Q: The target is a cytidine deaminase from Chloroflexota, possibly just one domain of it: MEITQEEKAELIQRALEARKYVYAPYSNYAVGAALLTESGDIFHGVNVENASYPLSMCAERNAVFKSISRGHKKFKAIVVATENGGSPCGACRQVLSEFGLHTLVITVNGEGQPTLETTVGDLLPDAFRPQDLPTV

The starting binder is a nanobody, numbered sequentially along its chain: QVKLQQSGGGLVQPGGSLRLSCAASESISGVNVMGWYRQAPGNQRELVATITQRGSTYYADSVKGRFTISRDNAKNTVYLQMNNLEPGDTAVYYCNLLNIDDDGNVHTYWGQGTQVTVSS

This is the structural model for those sequences.
């Protein structure tokens, strides 16, 4: 659950770099994410906008999907970099919560300064979880 | 005030090798990640390689297998060994240091830049 300061520095650097590869022609708002797995692997994601706005995909979800596609389902932390250090949207919180509530969430601004350090569980209290589904 | 002093670089033929060095002027408290970025004319600055104090490395796909990053913590110095250079490697290379100090504040330092030219 906890990460080292070296891991944090590495994730911040990777999240800031990821922002350069965003596809955001409609908002011009670049979001980069760096997701650290329990195995020590880092997967990045960027926001990818679509002309049909509801089809746009956030950086956090893209990082999770990449990690899952490579067989990594257990996360330690995600760093999210934006110009202003904004918080993850609700959809991103829900997607992260599927894989654990203890995952660290760190938001940083365009200079890499942390603006929020918390957990998925703190960001999504009383989250809808897999155990809330009826099992038959 | 921390300064990153770069050395190395120059003109080389395709297939050649160069080694870049970058020394920080003083020890920095807390933790840091050192690395190399590059910027070709008309392009944005891109990450090439990074290395943590414990030696964990990352490489951009474009340089994997050709470039090796290393560091000497006692000398506060990072190196980039560049082998099998291609014309596409022509750029100004910048040393970078990202520090998280003992208070949790993030500081970023850049070297002055070193021209690498691979003549075709």
């Amino acid at each position: 659950m906890e990460i080292t300061q070296e891991e944090k520095a590495e994730l911040i650097q990777r999240a800031l770099e990821a922002r350069k590869y965003v596809y955001a022609p409609y908002s011009n708002y670049a979001v980069g994410a760096a997701l650290l797995t329990e195995s020590g692997d880092i997967f990045h994601g960027v926001n990818v906008e679509n002309a049909s706005y509801p089809l746009s995909m956030c950086a956090e979800r893209n990082a999770v999907f990449k990690s899952i596609s490579r067989g990594h389902k257990k996360f330690k932390a995600i760093v999210v970099a934006t110009e202003n250090g904004g918080s993850p949207c609700g959809a991103c919180r829900q997607v992260l919560s599927e894989f654990g509530l203890h995952t660290l969430v760190i938001t940083v601004n365009g200079e890499g300064q942390p603006t929020l350090e918390t957990t998925v569980g703190d960001l999504l209290p009383d989250a809808f979880r897999p155990q809330d589904l009826p099992t038959v | 005030q921390v300064k990153l002093q770069q050395s190395g670089g120059g003109l080389v033929q395709p297939g050649g090798s160069l080694r870049l060095s970058c020394a920080a002027s003083e020890s920095i408290s807390g933790v840091n990640v050192m690395g190399w970025y590059r910027q070709a004319p008309g392009n944005q600055r891109e990450l090439v390689a990074t290395i943590t104090q414990r030696g964990s490395t990352y490489y951009a796909d474009s340089v994997k297998g050709r470039f090796t990053i290393s560091r000497d913590n006692a000398k506060n110095t990072v190196y980039l060994q560049m082998n099998n250079l291609e014309p596409g490697d022509t750029a100004v290379y910048y040393c970078n240091l990202l520090n998280i100090d003992d208070d949790g504040n993030v500081h970023t330092y850049w070297g002055q830049g070193t021209q690498v030219t691979v003549s075709s």

A: Every structure and binding outcome here is a computational prediction, not a measurement.

Q: Binder Thr52 grazes target Glu6 and Glu10, Tyr58 packs against target Arg14, and Ile100 against target Lys8 and Ala9. If we make Thr52Ile + Tyr58His + Ile100Val, do we lose affinity?

A: Yes, predicted affinity falls sharply. The mutant has no reliable binding position, and the three substitutions can't be judged separately.

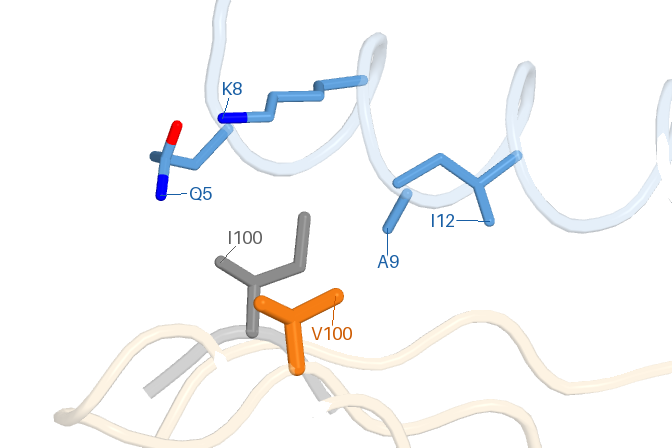
Ile100Val near target Lys8 and Ala9, with the old side chain gray, the new one orange and target residues blue. In every panel, a dashed line is a polar contact in that particular model; some don't hold up in repeat predictions, and the text doesn't count them.

Q: Binder Val33 sits against target Ala9 and Glu10, and Leu98 against target Ala9 and Gln13. Does Val33Glu + Tyr58Gly + Leu98Ile weaken or strengthen binding?

A: It greatly weakens predicted binding, leaving no convincing complex. Glu33 might repel target Glu10, but the ring at binder position 58 is also gone.

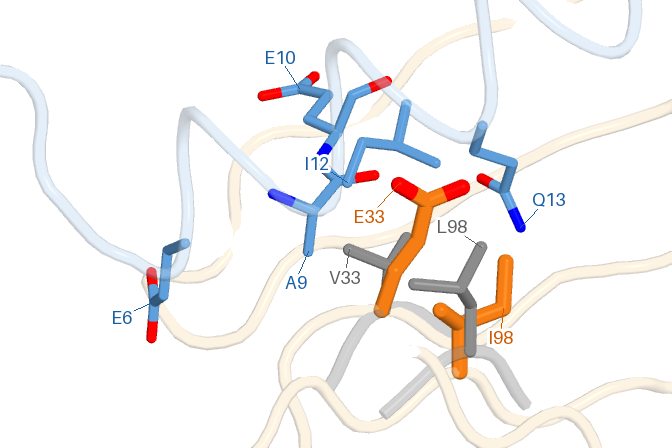
Val33Glu + Leu98Ile overlaid on the earlier pose, near target Ala9, Glu10 and Gln13.

Q: In CDR2, Arg54 forms a salt bridge with target Glu6, and Ser56 brushes target Glu10. Is the effect of Thr52Asp + Arg54Trp + Ser56Tyr positive, negative, or null?

A: Strongly negative in the prediction, with no settled placement. Adding an acid and removing a base probably suits these glutamates poorly.

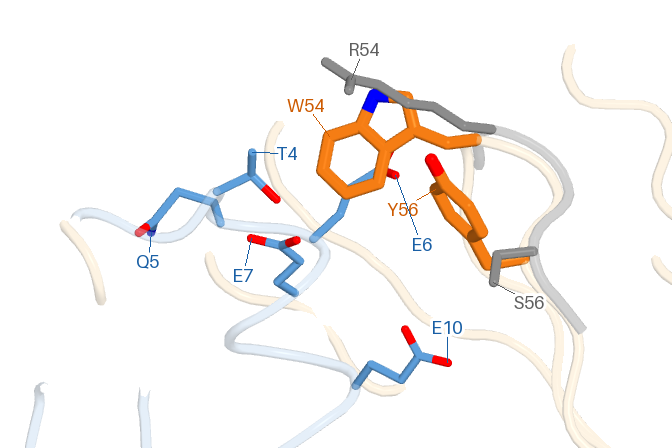
Arg54Trp + Ser56Tyr overlaid on the earlier pose, near target Glu6 and Glu10.

Q: What happens when the binder carries Leu98Phe alone, at the CDR3 position touching target Ala9 and Gln13?

A: Predicted binding improves, making this the best design so far. Phe98 keeps both contacts and adds target Ile12. The larger ring likely covers more of the helix's nonpolar face.

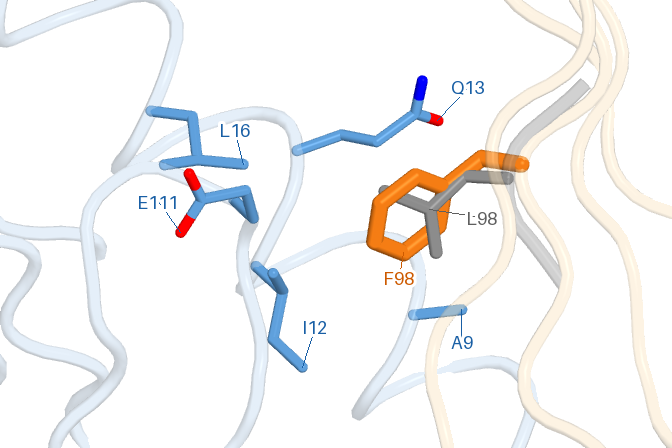
Leu98Phe near target Ala9, Ile12 and Gln13.

Q: Binder Thr52 now rests on target Glu10. If we make Thr52Val + Phe98Trp + Ile100Val, changing both residues on the patch around target Ala9 too, do we lose affinity?

A: Yes, predicted affinity drops steeply, and the docking becomes uncertain. Tryptophan may be too big, though the lost hydroxyl at 52 or shorter side chain at 100 could also matter.

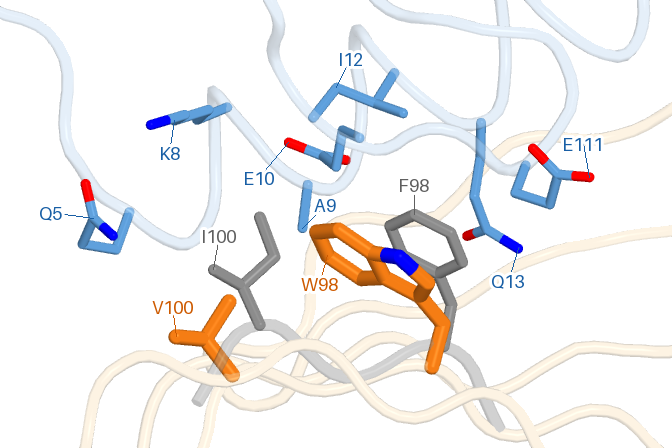
Phe98Trp + Ile100Val overlaid on the earlier pose, near target Ala9 and Ile12.

Q: Binder Gln53 makes a backbone hydrogen bond to target Glu6, and Ile100 still meets target Lys8 and Ala9. Does Gln53Lys + Ile100Tyr weaken or strengthen binding?

A: Modelled binding is far weaker, with no dependable arrangement. Tyrosine may crowd the helix, but the lysine's part is unknown.

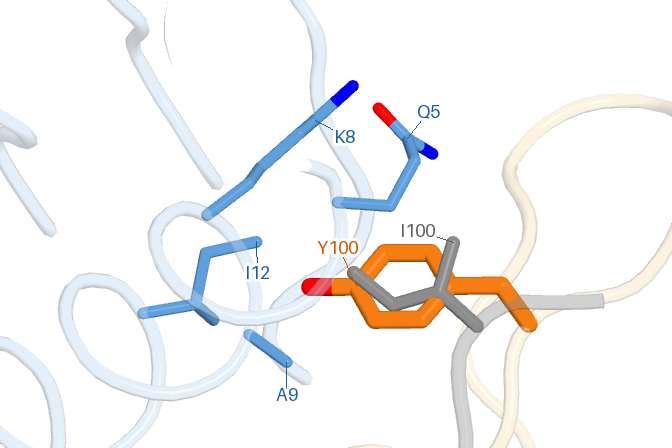
Ile100Tyr overlaid on the earlier pose, near target Lys8 and Ala9.

Q: Binder Tyr58 lies against target Arg14. Is the effect of Tyr58Gln positive, negative, or null?

A: Strongly negative, as predicted: this one substitution leaves the complex poorly defined. A broad aromatic ring can lie along an arginine and attract its charge, which glutamine probably can't reproduce.

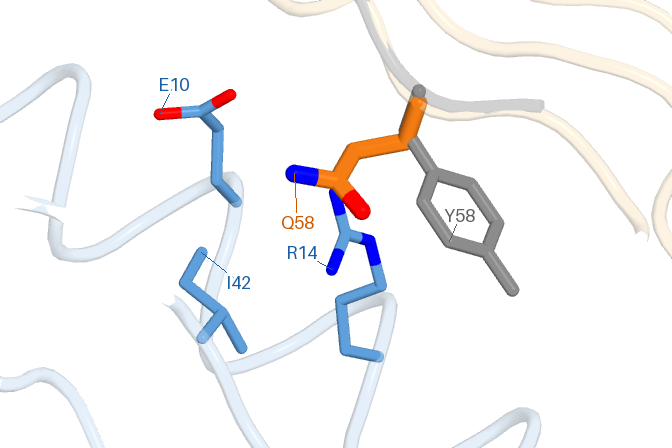
Tyr58Gln overlaid on the earlier pose, near target Arg14.

Q: What happens with Ser56Ala + Tyr58Leu, at the light touch on target Glu10 and the packing on target Arg14?

A: Predicted binding deteriorates badly, without a trustworthy pose. Nonpolar bulk may be no replacement for the ring, although the alanine could contribute.

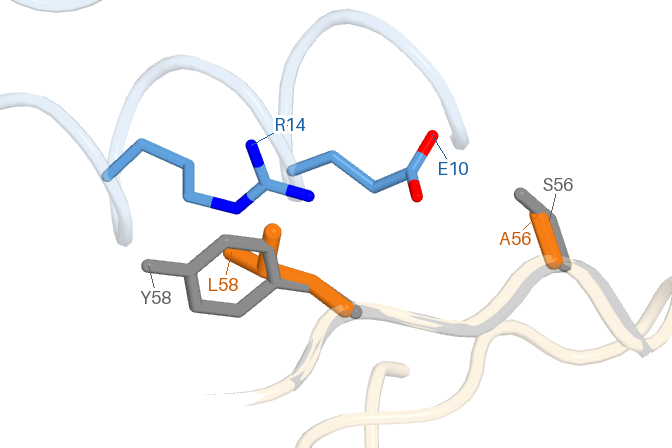
Ser56Ala + Tyr58Leu overlaid on the earlier pose, near target Glu10 and Arg14.

Q: In CDR3, Gly104 makes a backbone hydrogen bond to target Gln113. If we make Tyr58Ser + Gly104Pro, do we lose affinity?

A: Yes, computed affinity plunges, and the binder finds no clear placement. Losing the tyrosine may be enough, and proline could also distort the loop.

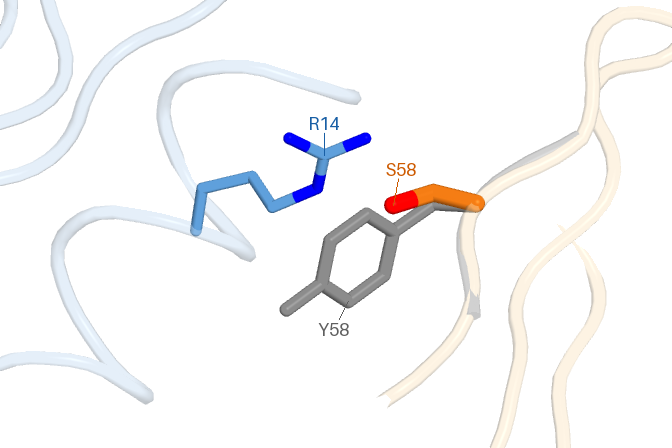
Tyr58Ser overlaid on the earlier pose, near target Arg14.

Q: Binder Ile28 has no consistent target contact, while Phe98 covers target Ala9, Ile12 and Gln13. Does Ile28Val + Phe98Leu weaken or strengthen binding?

A: It weakens predicted binding greatly. Val28 stays clear of the target, Leu98 misses target Ile12, and binder Tyr37 loses its hydrogen bond to target Gln13. This fits the earlier gain from phenylalanine alone.

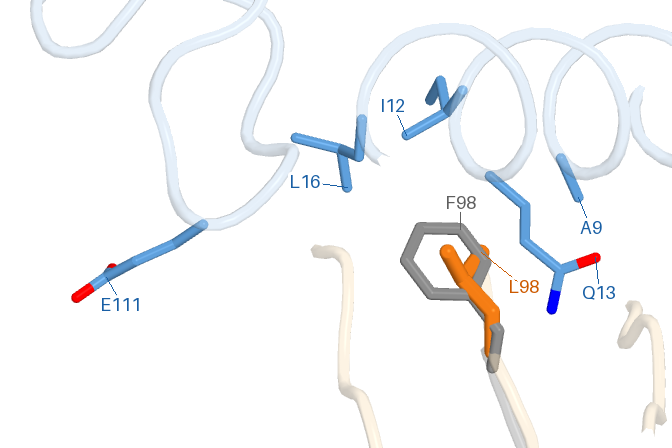
Phe98Leu near target Ala9, Ile12 and Gln13.

Q: Binder Val33 now touches target Ala9 and Gln13, and Gly104 bonds to target Gln113 through its backbone. Is the effect of Val33Ile + Gly104Asn positive, negative, or null?

A: The predicted effect is positive, and both join Phe98 in the best design so far. Ile33 packs against target Ala9 and Glu10. Asn104 keeps the backbone bond and adds hydrogen bonds to target Lys8 and Glu117, plausibly because an amide can both accept and donate. Either substitution could supply the gain.

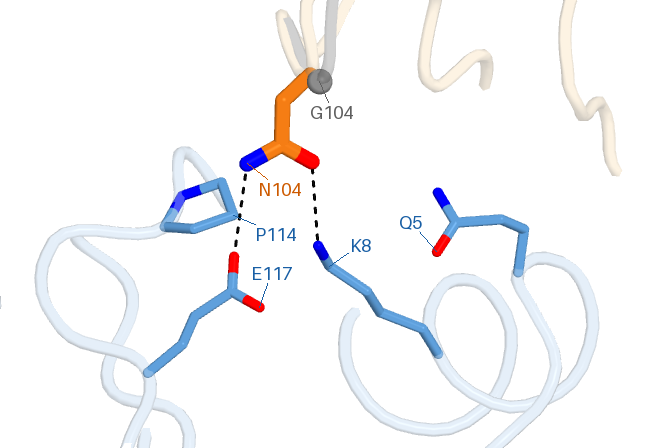
Gly104Asn near target Lys8 and Glu117.

Q: Binder Val106 rests on the target loop at Gly112 and Gln113, with a backbone hydrogen bond to the latter. What happens with Val106Asp?

A: Predicted binding deteriorates severely, and no pose is credible. Partly burying a charge is probably costly here, perhaps more so near target Glu111.

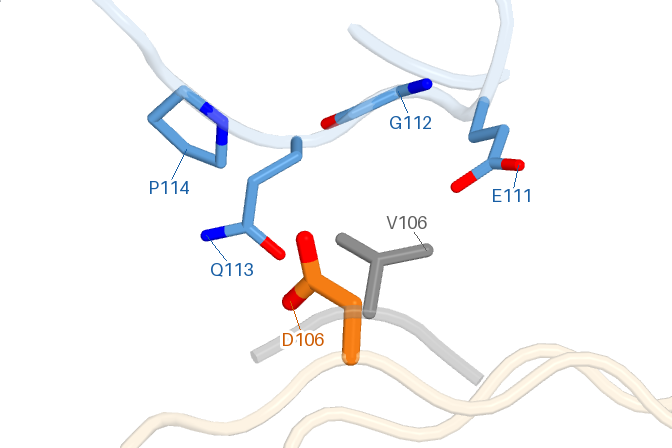
Val106Asp overlaid on the earlier pose, near target Glu111, Gly112 and Gln113.

Q: Binder Ser56 now hydrogen-bonds to target Glu10, Ile100 touches target Ala9, and Asn105 skims target Gln113. If we make Ser56Arg + Ile100Leu + Asn105Thr, do we lose affinity?

A: No, we gain predicted affinity, and all three enter the best design so far. Arg56 packs against target Glu10, forms a salt bridge with it, and hydrogen-bonds to the backbone of target Gly40. Leu100 reaches target Lys8 as well as Ala9, while Thr105 still only skims. Charge pairing and fuller packing may both help.

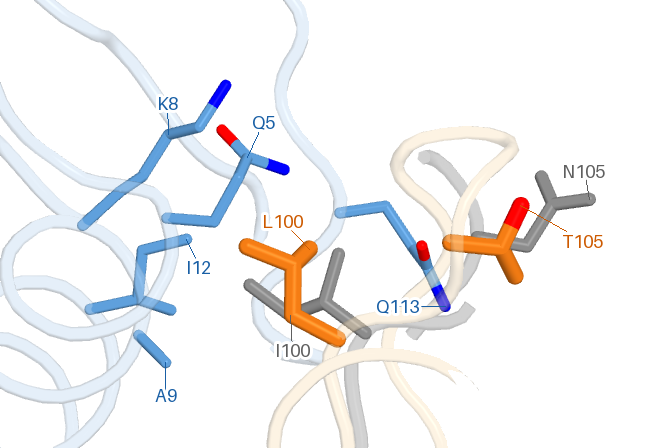
Ile100Leu + Asn105Thr near target Lys8, Ala9 and Gln113.

Q: Binder Thr57 and Thr108 make no lasting target contact. Does Thr57Ile + Thr108Gln weaken or strengthen binding?

A: Neither; predicted binding is about steady, likely because neither new residue engages the target. They aren't carried forward.

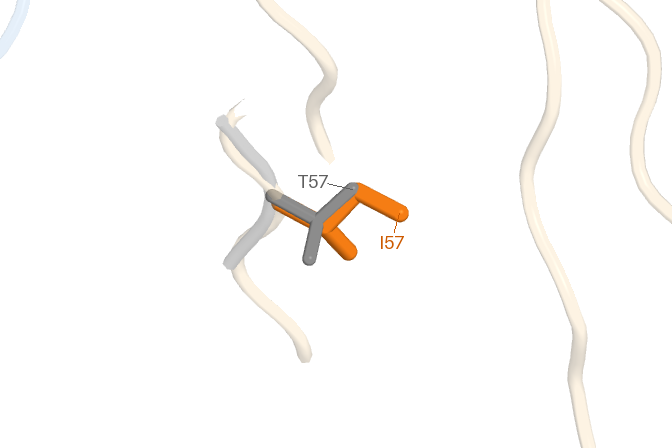
Thr57Ile, with no target residue close enough to draw.

Q: Binder Arg54 packs against target Glu6 and bonds to it through the backbone, Tyr58 meets target Arg14, and Asn104 links target Lys8 and Glu117. Is the effect of Arg54Val + Tyr58Val + Asn104Ile positive, negative, or null?

A: Strongly negative in the model. Val54 keeps only the packing, Val58 scarcely reaches target Arg14, and Ile104 loses both hydrogen bonds. Binder Ile33 and Asp103 gain contacts, but framework residues Tyr37, Gln44 and Leu47 lose hydrogen bonds, suggesting the whole binder shifts.

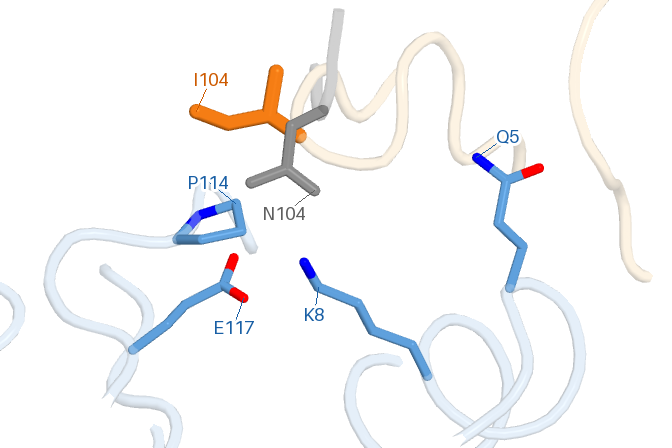
Asn104Ile near target Lys8 and Glu117.

Q: Binder Thr52 now hydrogen-bonds to target Glu6 and packs against it and Glu10. What happens with Thr52Asn + Asn104Tyr, which also changes the link to target Lys8 and Glu117?

A: Predicted binding deteriorates greatly. Asn52 only grazes target Glu6, and binder Gln53 and Arg54 lose their backbone bonds to it. Tyr104 still bonds to target Glu117 and packs against target Lys8 and Pro114, but binder Leu100 loses that lysine. Both loops may be unsettled by the larger residues.

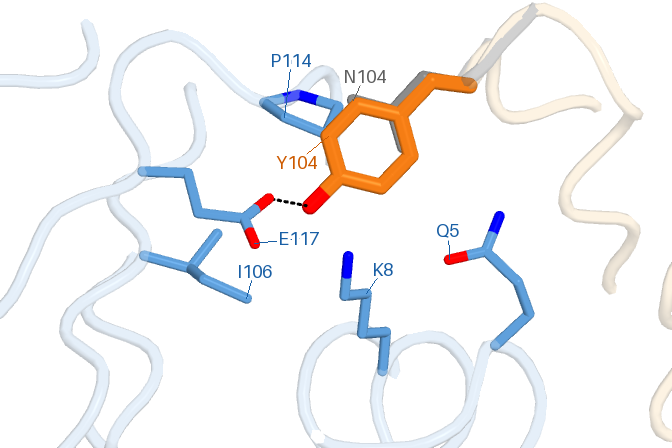
Asn104Tyr near target Lys8, Pro114 and Glu117.

Q: Binder Arg56 holds target Glu10 and Gly40, and Leu100 covers target Lys8 and Ala9. If we make Arg56Phe + Leu100Ile, do we lose affinity?

A: Yes, predicted affinity falls. Phe56 just brushes target Glu6 and Glu10, and Ile100 keeps only target Ala9. The lost salt bridge and reduced packing are both plausible causes.

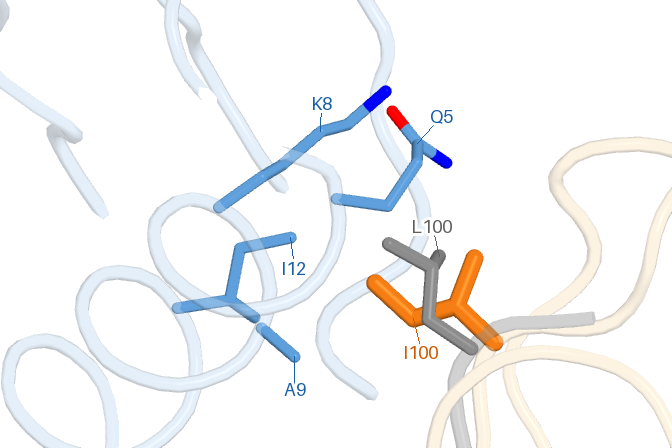
Leu100Ile near target Lys8 and Ala9.

Q: Which design is best overall?

A: The one carrying Val33Ile + Ser56Arg + Leu98Phe + Ile100Leu + Gly104Asn + Asn105Thr. It has a confidently modelled interface and is predicted to bind far better than the start: QVKLQQSGGGLVQPGGSLRLSCAASESISGVNIMGWYRQAPGNQRELVATITQRGRTYYADSVKGRFTISRDNAKNTVYLQMNNLEPGDTAVYYCNLFNLDDDNTVHTYWGQGTQVTVSS

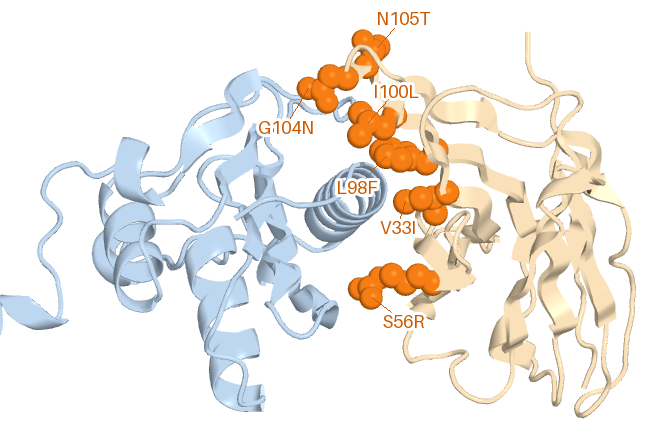
The final complex, target pale blue and binder pale orange, with side chains that differ from the start as orange spheres.

Q: What does this target want from a binder?

A: The predictions favor nonpolar cover for the target helix around Ala9 and Ile12: phenylalanine at binder position 98, flanked by Ile33 and Leu100. They favor tyrosine at 58 against target Arg14, and valine at 106 against the target loop. Single substitutions support the choices at 58, 98 and 106, while the rest come from combinations.

Around that core, they favor matched polar partners: binder Thr52 and the CDR2 backbone for target Glu6, Arg56 for target Glu10, and Asn104 for target Lys8 and Glu117. Framework hydrogen bonds to target Gln13, Glu17 and Lys20 complete the interface.

They argue against replacing binder Tyr58 or putting aspartate at 106. More tentatively, they disfavor acids facing the target's glutamates, tryptophan at 98 and tyrosine at 100.